# Shaping a nanobody against Haloferax sigma-70

The nanobody covers a largely helical surface of RNA polymerase subunit sigma-70 from Haloferax, where hydrophobic side chains lie among charged ones and neighbouring loops complete the site. All structures and outcomes here are computed, and none has been checked by experiment.

Target sequence, possibly a single domain: MDSNIITEVYALPERLGLPYAFTRIDAVYIWTLGGYQVARNPDDYPIFVAVLESDVSSWQSFFEEYHIPSAFERQPETEVEGPLQVVLEPRPNLSTTTVEGHPVITLQETLEYARENSCHFGSAIPVLQEQYDATEE

Starting nanobody: QVQLQESGGGLVQAGGSLRLSCKASGITVSDVITTWYRQAPGKERELVALIFSNGYTSTVDSVKGRFTISRDNVQNTVYLEMNNLKPEDTAVYYCNAFNALLKEDYWGQGTQVTVSS

Predicted structure:
Amino acid sequence: MDSNIITEVYALPERLGLPYAFTRIDAVYIWTLGGYQVARNPDDYPIFVAVLESDVSSWQSFFEEYHIPSAFERQPETEVEGPLQVVLEPRPNLSTTTVEGHPVITLQETLEYARENSCHFGSAIPVLQEQYDATEE
Amino acid sequence: QVQLQESGGGLVQAGGSLRLSCKASGITVSDVITTWYRQAPGKERELVALIFSNGYTSTVDSVKGRFTISRDNVQNTVYLEMNNLKPEDTAVYYCNAFNALLKEDYWGQGTQVTVSS
Repeated sequence: MDSNIITEVYALPERLGLPYAFTRIDAVYIWTLGGYQVARNPDDYPIFVAVLESDVSSWQSFFEEYHIPSAFERQPETEVEGPLQVVLEPRPNLSTTTVEGHPVITLQETLEYARENSCHFGSAIPVLQEQYDATEE
Repeated sequence: QVQLQESGGGLVQAGGSLRLSCKASGITVSDVITTWYRQAPGKERELVALIFSNGYTSTVDSVKGRFTISRDNVQNTVYLEMNNLKPEDTAVYYCNAFNALLKEDYWGQGTQVTVSS
């Protein structure tokens, strides 16, 4: 039901102008062009963003300004006001690509994530693998 | 042409109330994030409250319980209802609309709110 708000929150990181990439569940969603069903609730919707370690405080301040809860790990629904939270994943460097206008972690990393979480993403693995095989040439 | 026109500002005594309006044309308020900012003399512009396209709202702690953001889709207008006003609320209040699909911001020209003791 809240597709517009999710689209809006996906657009917010660009406003800060610092390097970032969508990761985890969001990377699977983006690489599958939104065609893969992702088990997230409209009332409990974490969004995962990889950022540089040197920029963490800037990202925390940015999301605080928008009053979107952010943390380094997904918080329980009872600890988060509203349906959305951002999970910041600090990294010493970012390897990213762009899919449909969204900076996202690499397809290789996305595929590795999906395999490590195959109980949730088993049906996405063949789609991701096919894309990976096509770009290996 | 996107235009945002703020209105409803003025001079009010401490403890009083005002309702600011941000009337939009060229966009639909239910398709954008609308944010109220304020800027006091010599200070940085600060976010006060926002409303997402789906109606979800957020308000900064310093005004929570006193200010309420709301939207009228028929009038294509976003409101900021300000109660129990304090002298520190004195500022120019700006309306911002953010179109997430186009990644574009639109700003109004602001409306002055002055709270006297």

Numbering is sequential along each chain rather than by an antibody scheme. Initially, the binder's CDR2 loop sets Phe52 against target Ile5, Glu8, Leu12 and Ile68, and Tyr56 against target Ile5 and Pro83. CDR3 follows the target helix from Thr7 to Arg15. Each trial modifies the incumbent, the best design so far.

## 1. Ser53→Thr + Ser58→Leu

With Ser53→Thr + Ser58→Leu in CDR2, computed binding goes down. Ser53 hydrogen-bonds to target Glu8 through both backbone and side chain, while Ser58 bonds to target His67. The variant cannot be placed reliably. Leucine lacks a hydroxyl and threonine adds a potentially crowding methyl, so either could be responsible.

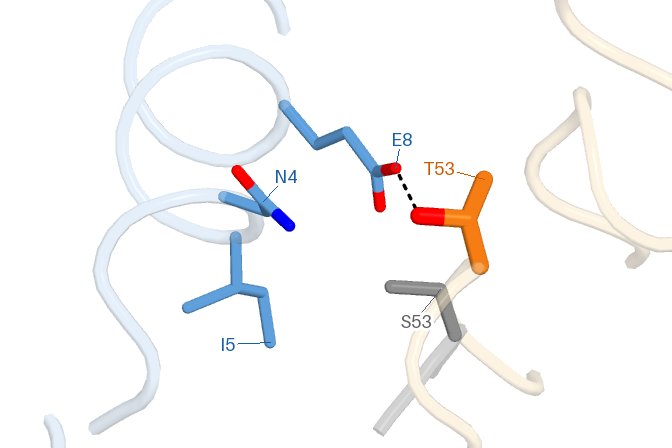
Ser53→Thr near target Asn4, Ile5 and Glu8, with the old side chain gray, the new one orange and target residues blue. Only one of the repeated predictions is pictured each time, with dashes for its possible hydrogen bonds; the text goes by what most predictions agree on, which may be fewer bonds.

## 2. Ser58→Trp + Asp105→Trp

Ser58→Trp + Asp105→Trp lowers computed binding. Bulky rings replace the serine bonded to target His67 and the CDR3 aspartate that forms a salt bridge with target Arg15. No dependable pose emerges, leaving crowding and the lost charge pair as possible causes.

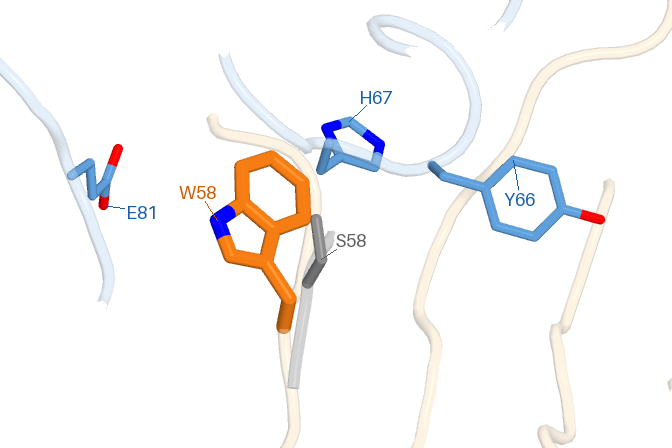
Ser58→Trp beside target Tyr66, His67 and Glu81.

## 3. Leu50→Phe + Asn54→Arg

Computed binding falls with Leu50→Phe + Asn54→Arg, both in CDR2. In the incumbent, Leu50 rests on target Tyr66 and Asn54 on target Ile5. The larger replacements may fit poorly, but the model is too uncertain to show their contacts.

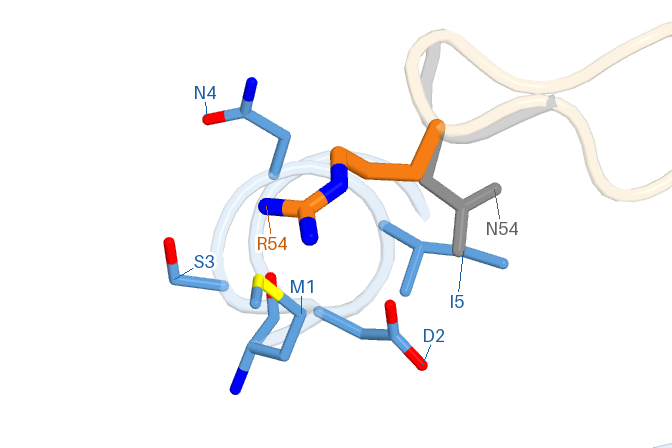
Asn54→Arg, overlaid on the incumbent's pose, near target Met1 through Ile5.

## 4. Asn54→Asp + Ala100→Ser

The pair Asn54→Asp + Ala100→Ser sends computed binding down. Asn54 lies against target Ile5, and CDR3's Ala100 against target Thr7 and Glu8. The variant's placement is unresolved, although added charge or polarity could make these positions costlier to bury.

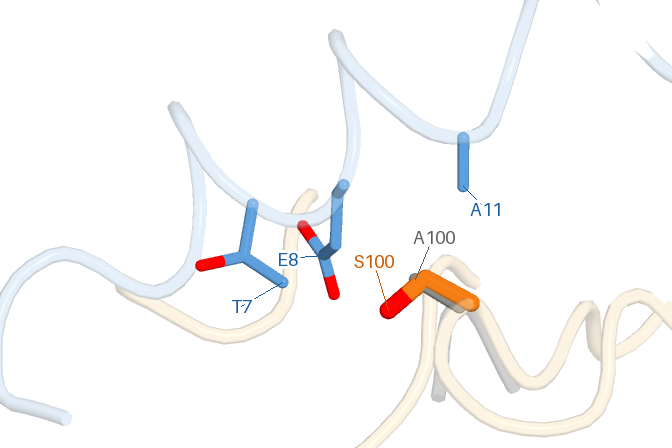
Ala100→Ser beside target Thr7, Glu8 and Ala11.

## 5. Ser53→Thr + Thr59→His

After Ser53→Thr + Thr59→His in CDR2, computed binding drops. Ser53 bonds to target Glu8, whereas Thr59 only grazes target His67, and the new contacts cannot be established. Both trials containing Thr53 lose ground, which casts suspicion on it, but neither isolates it.

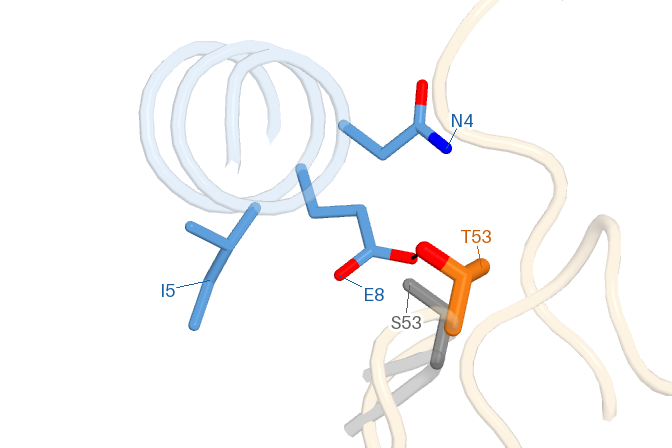
Ser53→Thr with target Asn4, Ile5 and Glu8.

## 6. Phe98→Met

On its own, Phe98→Met reduces computed binding. This CDR3 ring lies against target Ala11 and Arg15, and with methionine the nanobody has no trustworthy pose. A flat, rigid ring probably covers alanine and the long arginine side chain better than a flexible thioether does.

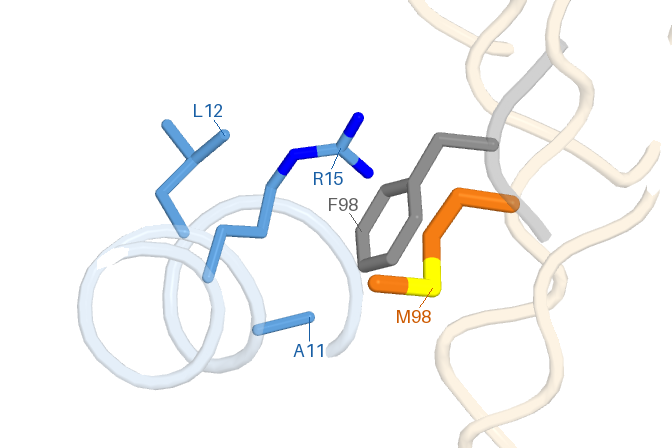
Phe98→Met near target Ala11, Leu12 and Arg15.

## 7. Phe98→Tyr + Ala100→Pro

Computed binding declines with Phe98→Tyr + Ala100→Pro. The original CDR3 residues cover target Thr7, Glu8, Ala11 and Arg15, but where their replacements sit is uncertain. Tyrosine adds a hydroxyl that needs a partner if buried, and proline restricts the backbone. Either might disturb the fit.

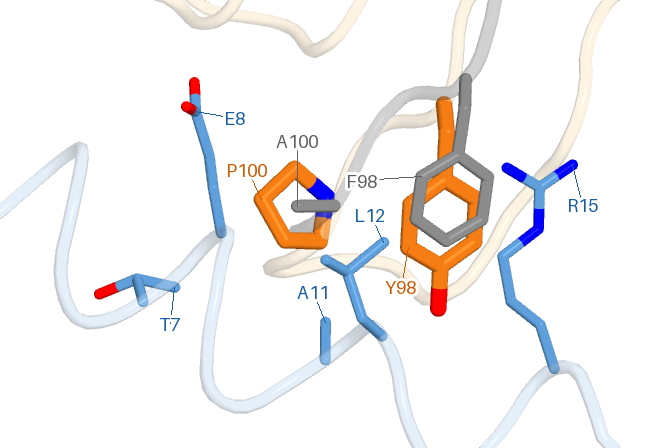
Phe98→Tyr + Ala100→Pro along target Thr7, Glu8, Ala11, Leu12 and Arg15.

## 8. Phe52→Trp + Tyr56→Trp

With Phe52→Trp + Tyr56→Trp in CDR2, computed binding goes up sharply. Trp52 keeps the contacts with target Ile5, Glu8, Leu12 and Ile68 and adds Val9. Trp56 retains target Ile5 and Pro83 and reaches Leu84.

The broader indole rings appear to cover this mostly hydrophobic patch more completely, although the trial cannot divide the credit between them. This variant replaces the starting design as the incumbent.

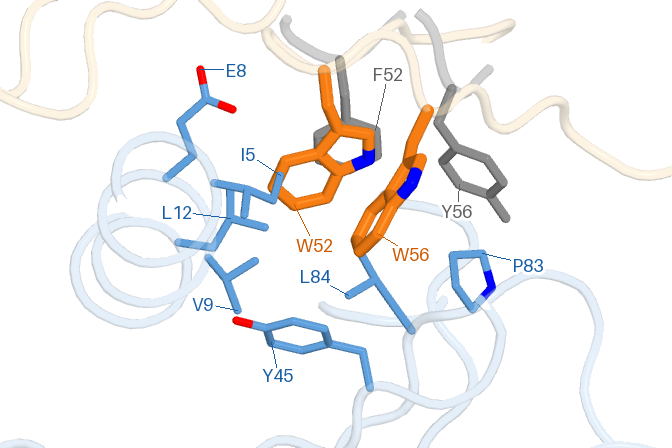
Phe52→Trp + Tyr56→Trp among target Ile5, Glu8, Val9, Leu12, Tyr45, Pro83 and Leu84.

## 9. Ile33→Phe + Asp105→Leu

Ile33→Phe + Asp105→Leu brings computed binding down steeply. CDR1's Ile33 touches target Glu8, and Asp105 pairs with target Arg15. No reliable arrangement is found for the variant. Phenylalanine may be too large, and leucine cannot form the salt bridge. As in trial 2, the effect of losing Asp105 is entangled with another substitution.

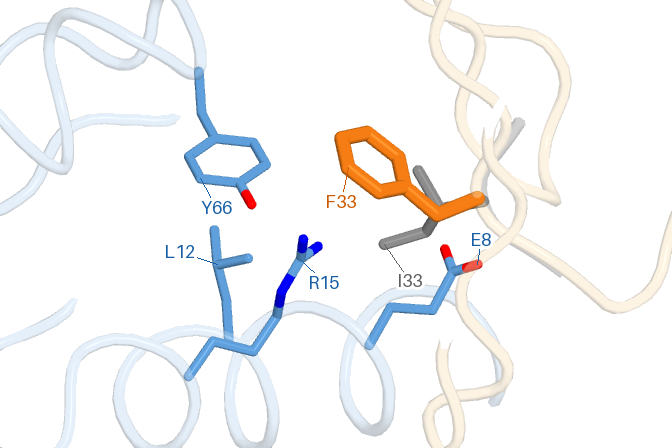
Ile33→Phe near target Glu8, Leu12, Arg15 and Tyr66.

## 10. Phe98→Gly + Ala100→Pro

Combining Phe98→Gly + Ala100→Pro causes a large fall in computed binding. Glycine removes the ring lying on target Ala11 and Arg15, while proline constrains the loop beside target Thr7 and Glu8. Without a credible pose, lost packing and altered CDR3 shape both remain plausible.

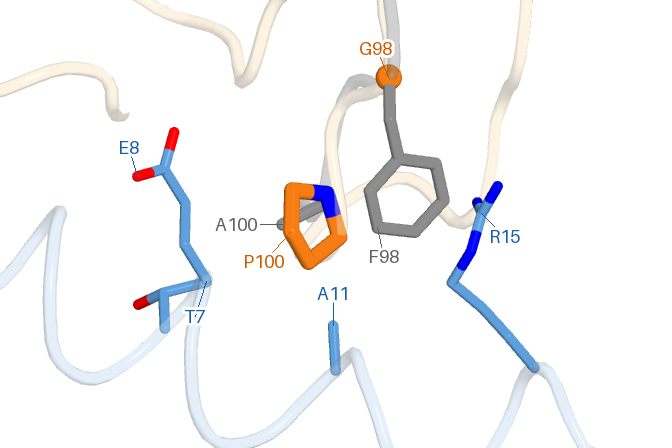
Phe98→Gly + Ala100→Pro, overlaid on the incumbent's pose, beside target Thr7, Glu8, Ala11 and Arg15.

## 11. Ser58→Asn

Ser58→Asn raises computed binding. In the incumbent, this CDR2 serine now merely rests against target His67, whereas asparagine hydrogen-bonds to that residue's backbone. Elsewhere, binder Trp56 gains contact with target Pro42, framework Asp61 bonds to target His67, and CDR3's Lys103 forms a salt bridge with target Glu14.

A compact amide may offer reach and polarity that suit this site, consistent with the earlier losses involving leucine and tryptophan, though those were paired substitutions. Asn58 joins Trp52 and Trp56 in the new incumbent.

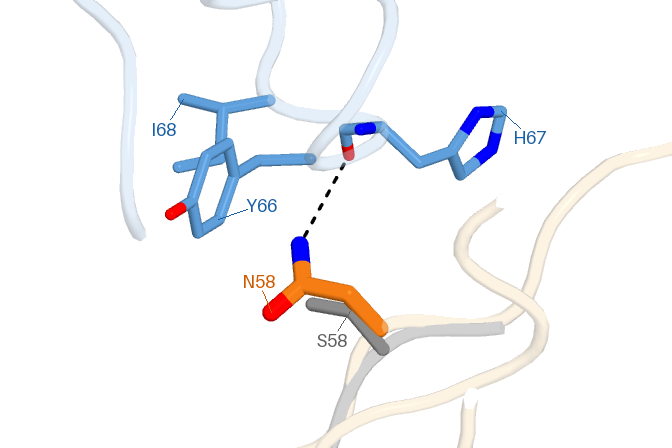
Ser58→Asn beside target Tyr66, His67 and Ile68.

## 12. Trp56→Tyr

The reversion Trp56→Tyr drives computed binding far down. Tryptophan spans target Ile5, Pro42, Tyr45, Pro83 and Leu84, while tyrosine meets only Gly82 and Pro83. Binder Asn58 gains packing against target His67, but binder Leu47, Asp61 and Lys103 lose their respective interactions with target Tyr66, His67 and Glu14. The larger ring therefore seems to help seat the whole nanobody.

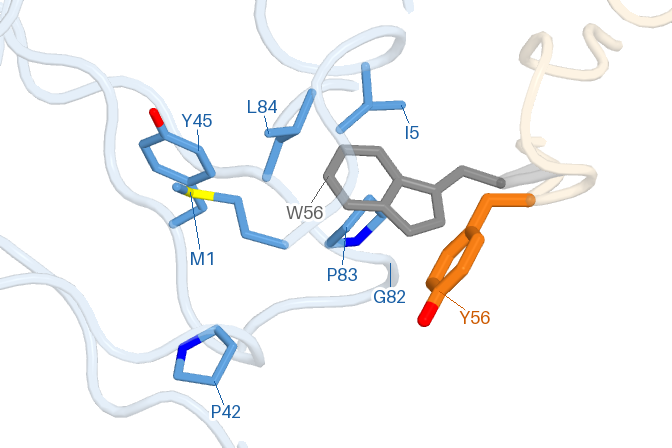
Trp56→Tyr among target Ile5, Pro42, Tyr45, Gly82, Pro83 and Leu84.

## 13. Leu101→Phe

Computed binding holds about level with Leu101→Phe. Both side chains only brush target Thr7, suggesting that this CDR3 position offers little surface for a ring to cover. The incumbent keeps leucine.

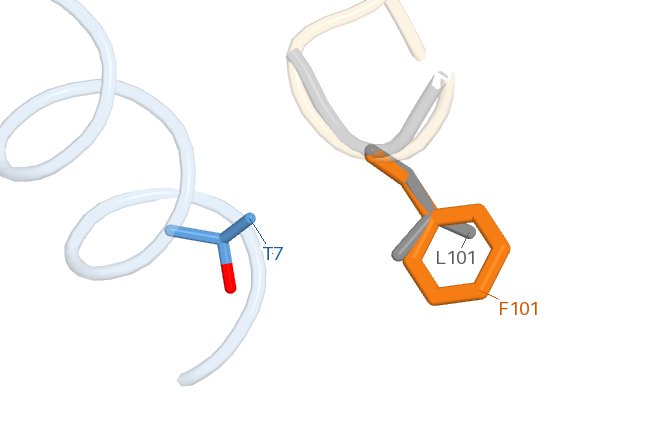
Leu101→Phe near target Thr7.

## 14. Thr59→Gln

Thr59→Gln leaves computed binding essentially unchanged. In the incumbent, this CDR2 residue hydrogen-bonds to target His67 through its own backbone, and glutamine does the same. That probably explains why the exchange matters so little. Thr59 stays.

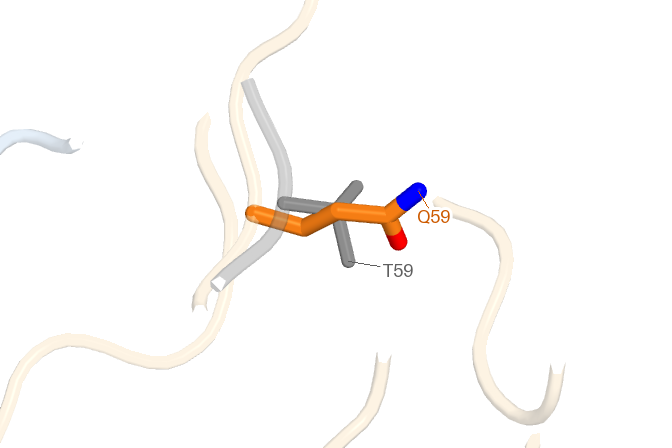
Thr59→Gln, with no target residue near enough to be drawn.

## 15. Trp56→Val

With Trp56→Val, computed binding plunges. Valine makes no persistent contact with the target patch that tryptophan covers. Binder Leu101 gains contact with target Thr7, but binder Asn54 leaves target Ile5, and binder Asn58 and Asp61 lose their bonds to target His67. Alongside trial 12, this suggests that the site needs tryptophan's reach, beyond simple hydrophobicity or aromaticity.

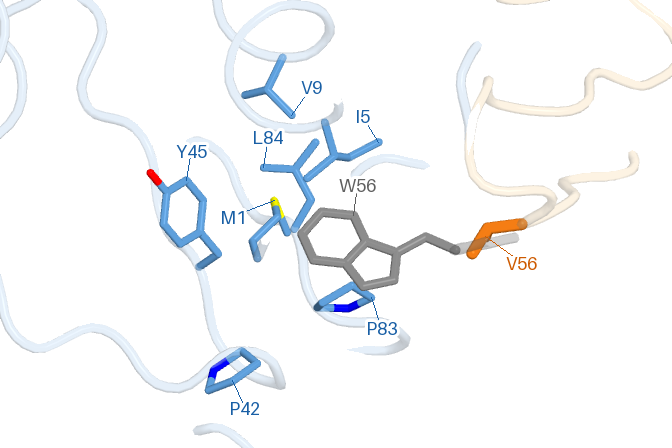
Trp56→Val near target Ile5, Val9, Pro42, Tyr45, Pro83 and Leu84.

## 16. Ser30→Gly + Phe98→Leu

Computed binding goes down greatly with Ser30→Gly + Phe98→Leu. In CDR1, a glancing contact with target Ser3 becomes an equally faint one with Asn4. In CDR3, leucine retains target Arg15 but loses Ala11. Binder Ser53 gains a hydrogen bond to target Asn4, while binder Lys103 loses its salt bridge with target Glu14. Removing the ring is the likelier cause given trial 6, although glycine may contribute.

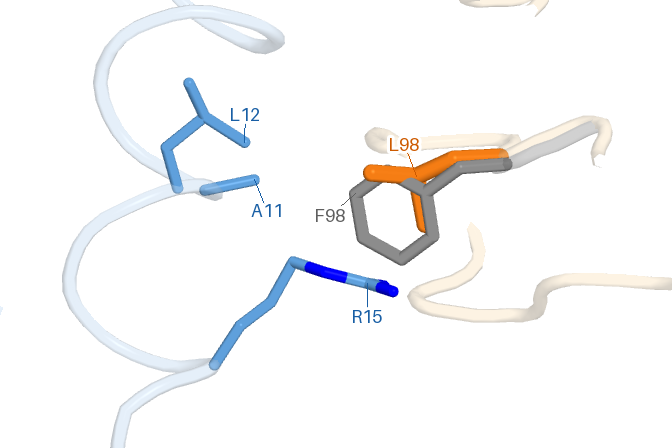
Phe98→Leu beside target Ala11, Leu12 and Arg15.

## What this target wants from a binder

The best design overall carries Phe52→Trp + Tyr56→Trp + Ser58→Asn. Its computed binding is far above that of the start, and its interface is predicted with moderate confidence.

Final nanobody: QVQLQESGGGLVQAGGSLRLSCKASGITVSDVITTWYRQAPGKERELVALIWSNGWTNTVDSVKGRFTISRDNVQNTVYLEMNNLKPEDTAVYYCNAFNALLKEDYWGQGTQVTVSS

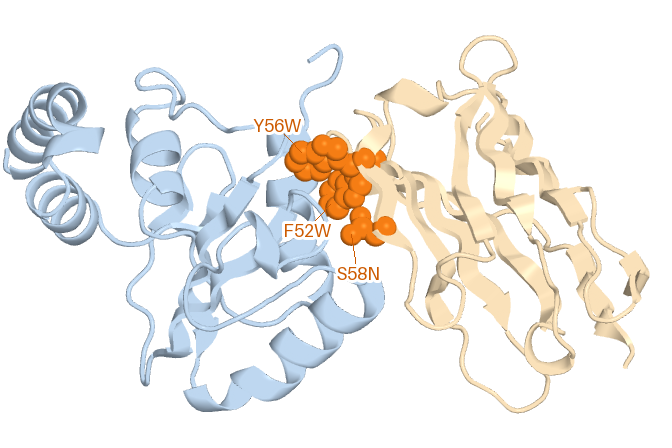
The final complex, with the target pale blue, the binder pale orange and the side chains of Trp52, Trp56 and Asn58 as orange spheres.

The predictions favor broad aromatic side chains in CDR2: Trp52 over target Ile5, Val9, Ile68 and Leu84, and Trp56 extending to target Pro42, Tyr45 and Pro83. Beside them, they favor compact polar residues, with Asn58 bonding to the backbone of target His67 and Ser53 to target Ser3 and Glu8. In CDR3, phenylalanine is the preferred residue at position 98, against target Ala11 and Arg15. Single substitutions support Trp56, Asn58 and Phe98 most directly.

Complementary charges complete the modelled interface, pairing binder Lys64, Lys103 and Asp105 with target Glu81, Glu14 and Arg15, respectively, although none is tested alone. Binder positions 59 and 101 tolerate the replacements tried without benefit.

The predictions argue against shrinking Trp56 or removing the Phe98 ring. More tentatively, because the evidence comes from paired substitutions, they disfavor threonine at binder position 53, bulky hydrophobic residues at 58, proline at 100 and loss of the negative charge at 105.